Nanobody variants against Sulfitobacter plastocyanin

The target is plastocyanin from Sulfitobacter: MLSKFFLRAATTAAALTCIAGSASAETYRIIMLDYTFFPEISFVQPGDVVIFDNASGQSRDIKADDESWEVRDIGAGTEKSLTIVEGMPNKFISVVPSAGDPAADENGNIQVVGTLNFSVQN

The starting nanobody, numbered sequentially along its chain: QVQLQESGGGLVQPGGSLRLSCAASGRLPSIYSMSWFRQAPGKEREFVATASWITGSTFYADSVQGRFTVSRDNAKNTVYLQMNSLKPEDTAVYYCAINSLGSSGRGPLYWGQGTQVTVSS

Every structure and outcome here comes from computational prediction and assessment of the interface, not from measurement.

The first variant, F to L at position 59 in CDR2, weakened the modelled interaction. F59 had lain against target A55, S56, G57, A76 and G77, whereas leucine reached only A55 and S56, and binder S52 lost its hydrogen bond to the G57 backbone. A broad ring probably covers these small residues better. The starting design remained the incumbent.

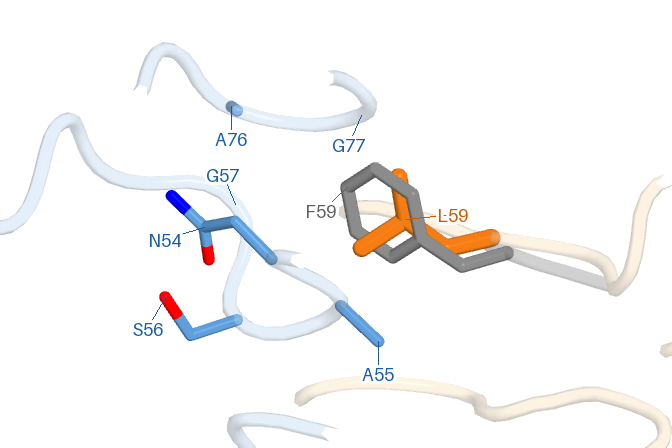
F to L at position 59 near target A55, S56 and G57, with the old side chain gray, the new one orange and target residues blue. Here and below, any dashes link polar atoms that lie close in one sampled model; the text counts only contacts that most of the models share.

F to E at position 59 was predicted to diminish binding sharply, and no reliable pose emerged. Glutamate presumably both gave up the ring's coverage and brought a charge to a patch unable to balance it.

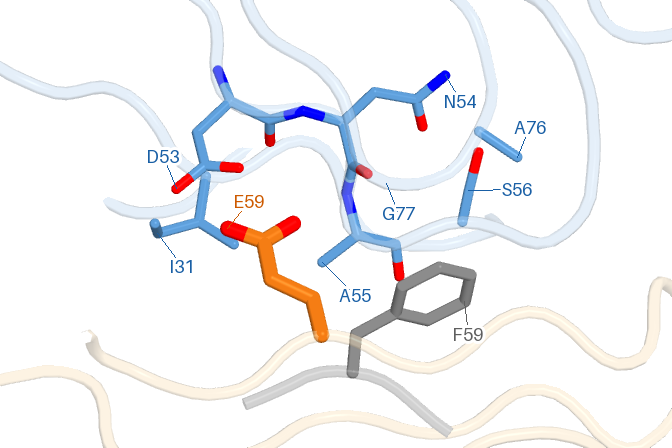
F to E at position 59, overlaid on the earlier pose near target A55, S56 and A76.

With S to T at position 52 in CDR2, predicted binding was essentially unchanged, so serine stayed. Serine had hydrogen-bonded to target D34 and the G57 backbone, while threonine rested against S56 instead. Those two bonds were apparently replaceable.

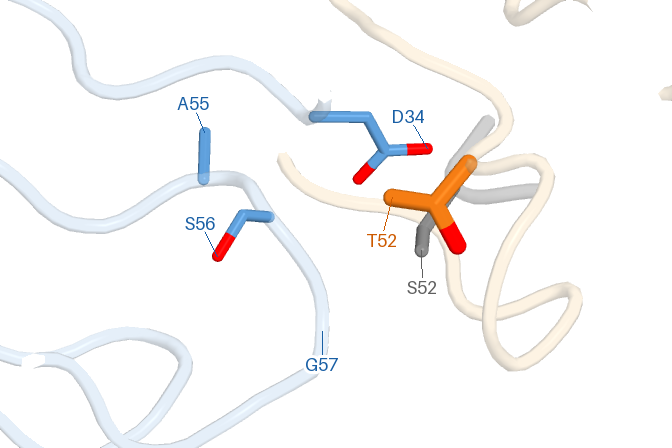
S to T at position 52, with target D34, S56 and G57.

F to Y at position 59 also left the modelled interaction about level and was not kept. Tyrosine preserved the ring's contacts except target G57 and added a hydrogen bond to the S56 backbone, supporting the idea that the ring was what mattered.

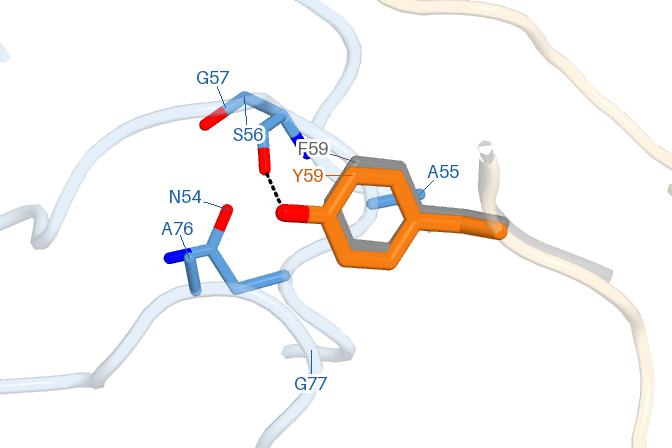
F to Y at position 59, with target A55, S56, A76 and G77.

T to L at position 50 in CDR2 made the modelled interaction much weaker, with no dependable pose. Threonine had sat against target L33. Leucine might seem a natural hydrophobic partner, but there may have been too little room for it.

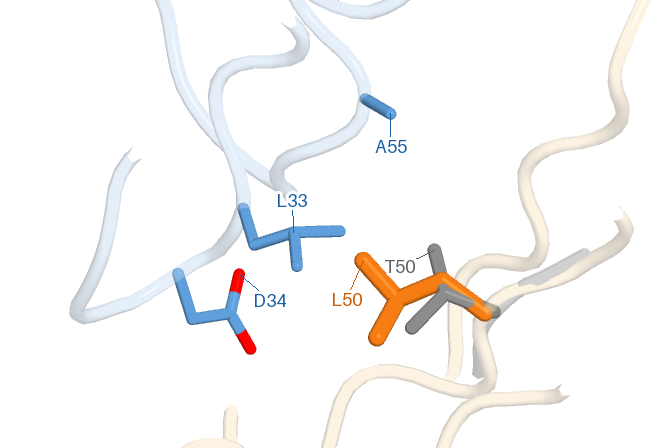
T to L at position 50, overlaid on the earlier pose near target L33, D34 and A55.

Together, I to V at position 31, S to K at position 52 and G to Y at position 107 were predicted to diminish binding greatly. The original residues had touched target Y35, bonded to D34 and G57, and grazed the surface around T36, respectively. The new pose was uncertain, and no single mutation could be blamed.

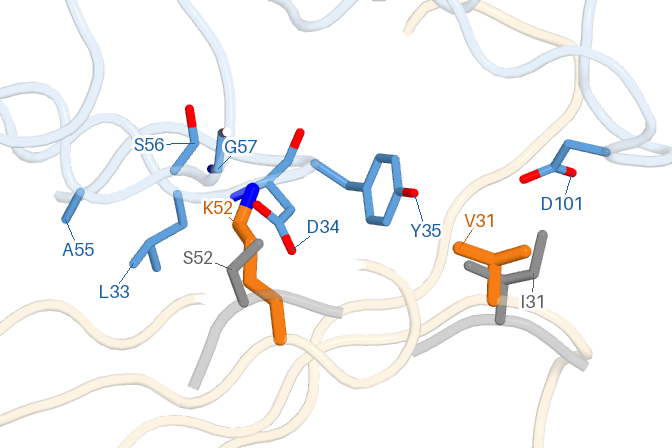
S to K at position 52 and I to V at position 31, overlaid on the earlier pose near target D34, Y35 and G57.

After N to M at position 99 in CDR3, the modelled interaction was far weaker and the complex could not be placed reliably. Asparagine had packed against target Y35, where a longer, nonpolar chain may have fitted poorly.

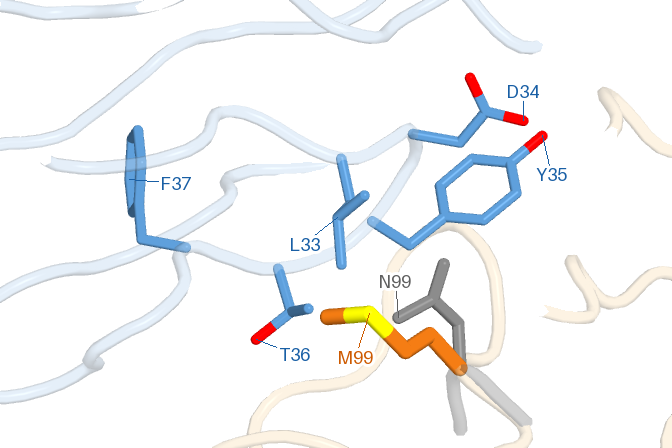
N to M at position 99, overlaid on the earlier pose near target D34, Y35 and T36.

S to Y at position 52 caused a large drop in predicted binding, again without a trustworthy pose. Since threonine had been tolerated, the likely problem was the ring's bulk between target D34 and G57.

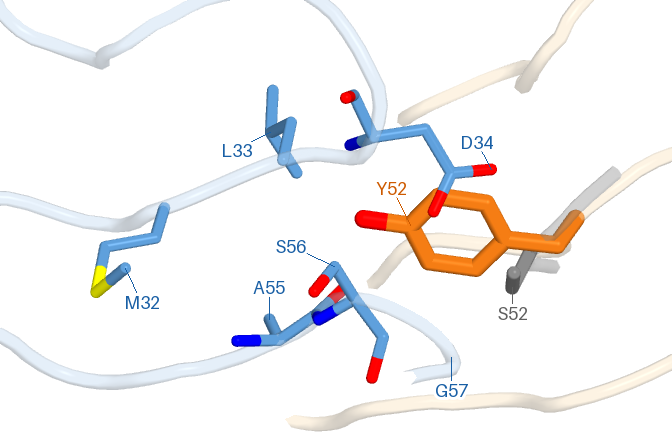
S to Y at position 52, overlaid on the earlier pose near target D34, S56 and G57.

Combining I to S at position 54, T to G at position 55 and L to V at position 101 made little difference to predicted binding. Binder residue 54 traded target D34, Y35 and Q58 for G57, which residue 55 stopped touching. Valine kept leucine's contact with target Y35 and added A103 and I110. Gains and losses may have cancelled, and none of the three was retained.

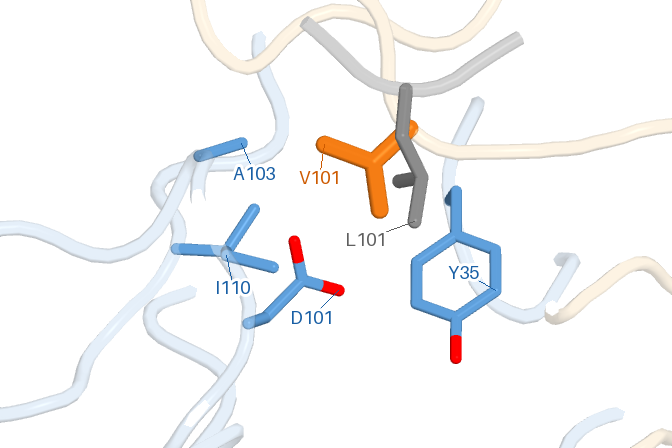
L to V at position 101, with target Y35, A103 and I110.

F to T at position 59, G to F at position 102 and L to M at position 109 jointly left the modelled interaction much weaker and the pose unresolved. Binder G102 had only brushed target A103, while L109 had met L33 and T36. Losing the ring at position 59 was a plausible cause, though not isolated here.

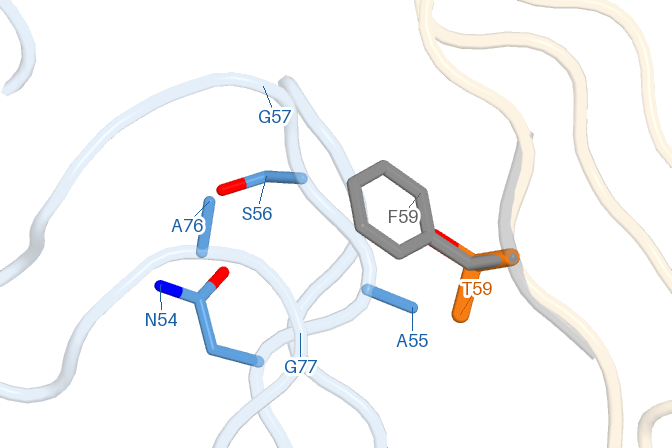
F to T at position 59, overlaid on the earlier pose near target A55, S56 and A76.

I to R at position 31, N to D at position 99 and L to V at position 101 were together predicted to boost binding. All three original residues had leaned on target Y35. In CDR1, arginine now reached another target loop, forming a salt bridge with D101 and hydrogen bonds to S98 and the A99 backbone. Aspartate packed against target L33, Y35 and T36 and hydrogen-bonded to the backbone of D34 and Y35, where amide groups suit a carboxylate. Valine touched target Y35, D101, A103 and I110. The credit could not be divided, and all three were carried into the new incumbent.

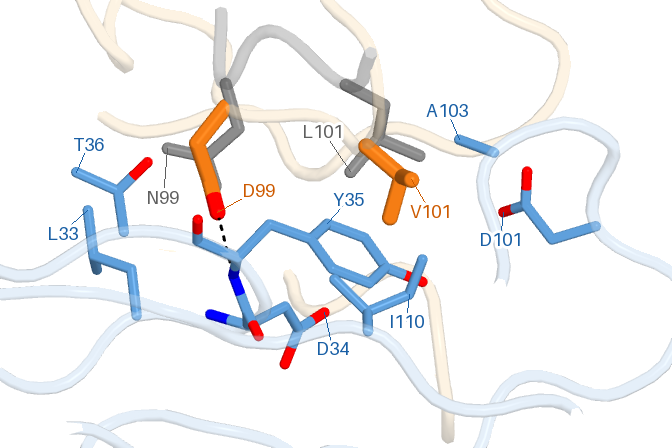
N to D at position 99 and L to V at position 101, with target D34, Y35, T36, A103 and I110.

Y to I at position 32 in CDR1 had no appreciable effect on predicted binding and was dropped. Tyrosine had only skimmed target Y35 and isoleucine made no consistent contact, so little seemed at stake.

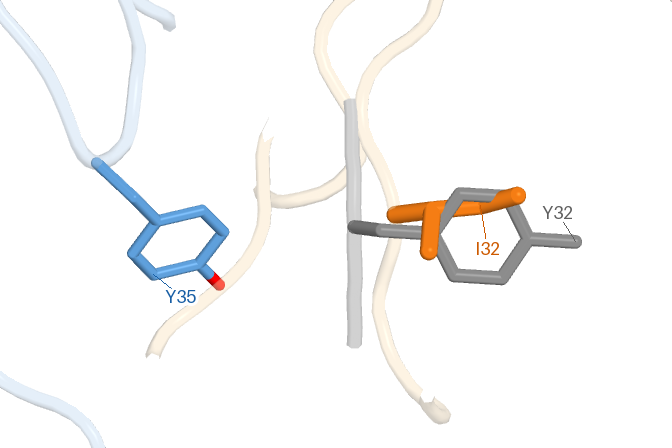
Y to I at position 32, with target Y35.

The modelled interaction also held steady with L to F at position 109 in CDR3. Phenylalanine added target L33 and F38 to leucine's contact with T36, but the extra packing brought no clear benefit, and leucine stayed.

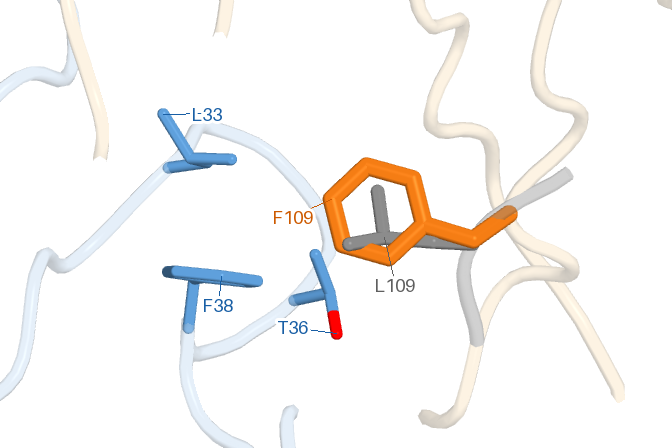
L to F at position 109, with target L33, T36 and F38.

A variant with T to F at position 50, G to R at position 107 and L to Q at position 109 was predicted to diminish binding severely. Phenylalanine added target D34 to threonine's L33 and A55, arginine scarcely reached E40, and glutamine lost T36. The pose shifted, and binder R31 lost its bond to target S98 and its packing against D101. Crowding at position 50 would fit the earlier leucine result, but any of the three could have contributed.

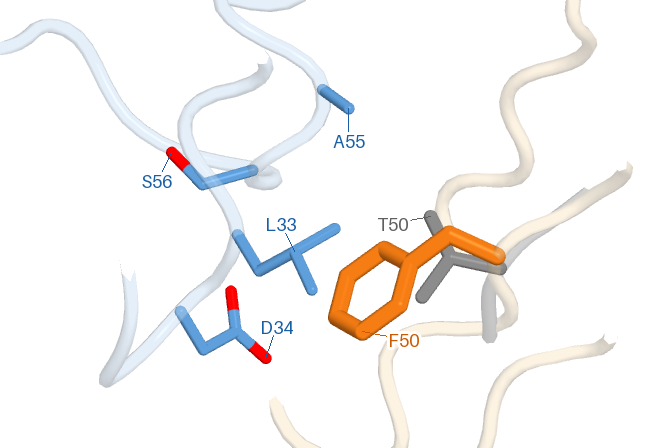
T to F at position 50, with target L33, D34 and A55.

D to Y at position 99 weakened the modelled interaction. Tyrosine still touched target L33, Y35 and T36 but made neither backbone hydrogen bond. Binder R31 also lost contacts with target S98 and D101, suggesting that the bulk disturbed neighbouring interactions.

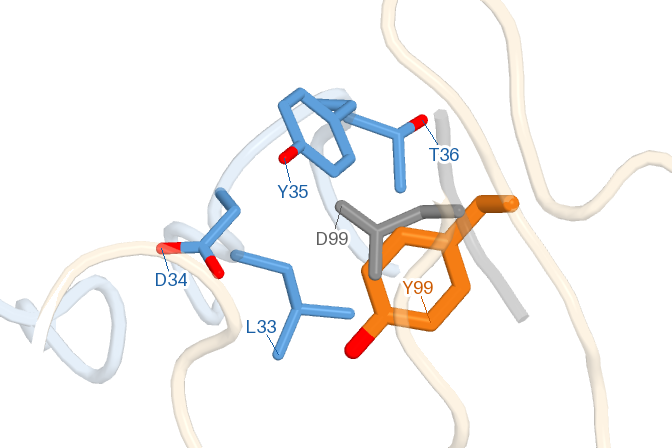
D to Y at position 99, with target L33, D34, Y35 and T36.

Predicted binding likewise fell with D to M at position 99. Methionine kept only target L33 and T36, while binder R31, S33 and T50 each lost a contact. Methionine had now fared poorly here in both backgrounds.

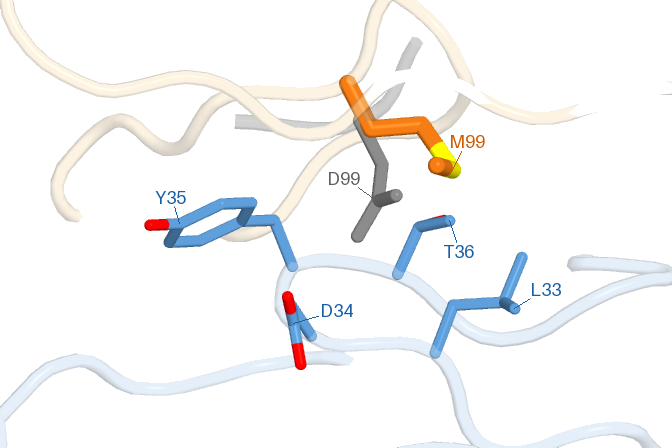
D to M at position 99, with target L33, D34, Y35 and T36.

D to S at position 99 left predicted binding about the same, and aspartate was retained. Serine touched only target T36, forming neither backbone bond, and binder S33 lost its hydrogen bond to target D34. Tyrosine and methionine had therefore probably suffered more from their size or hydrophobicity than from the missing bonds.

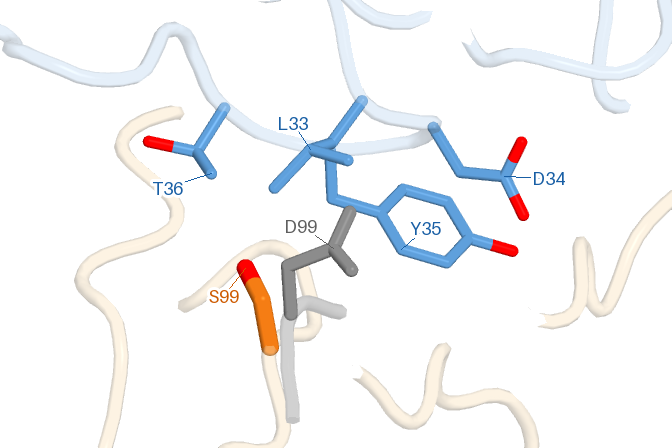
D to S at position 99, with target L33, D34, Y35 and T36.

With P to R at position 108 in CDR3, the modelled interaction got stronger, and this variant became the incumbent. Proline had made no lasting contact and arginine merely grazed target T36, so the contacts did not explain the gain.

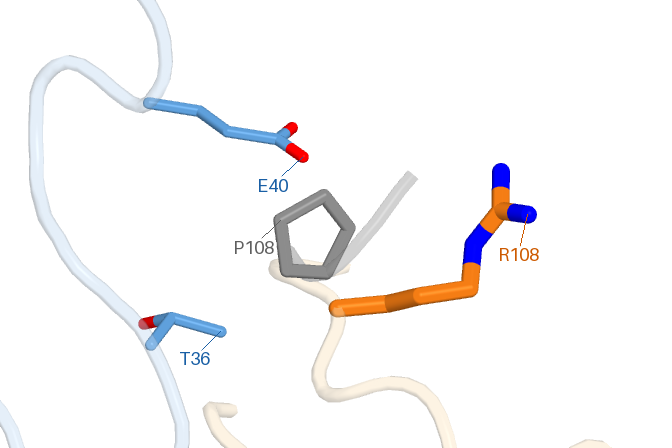
P to R at position 108, with target T36 and E40.

That variant was the best overall, combining R31, D99, V101 and R108, with a confidently modelled interface and much stronger predicted binding than the start: QVQLQESGGGLVQPGGSLRLSCAASGRLPSRYSMSWFRQAPGKEREFVATASWITGSTFYADSVQGRFTVSRDNAKNTVYLQMNSLKPEDTAVYYCAIDSVGSSGRGRLYWGQGTQVTVSS

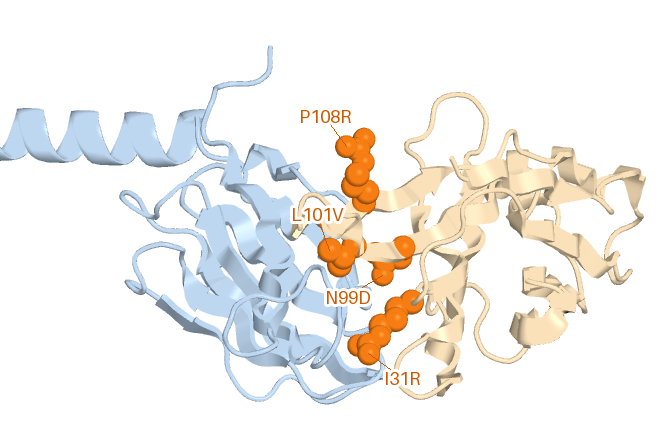
The final complex, with the target pale blue, the binder pale orange and side chains that differ from the start as orange spheres.

The predictions favored a binder built around the target loop from L33 to T36. Binder S33, S52 and the backbones of W53 and I54 hydrogen-bonded to target D34, while R31, D99 and V101 surrounded Y35. On the flanks, binder F37, R45, L109 and W111 met target F38, and F47 lay against target I31 and A55.

The clearest preferences were an aromatic ring at binder position 59, over target A55 to G57, A76 and G77, and small polar side chains at positions 50, 52 and 99. Arginine at 31 reaching toward target S98 to D101 and valine at 101 against target A103 and I110 were favored as a set with D99, and arginine at 108 helped for unclear reasons. The models argued against replacing the ring at 59 with an aliphatic or acidic residue, and against larger hydrophobic side chains at 50, 52 or 99.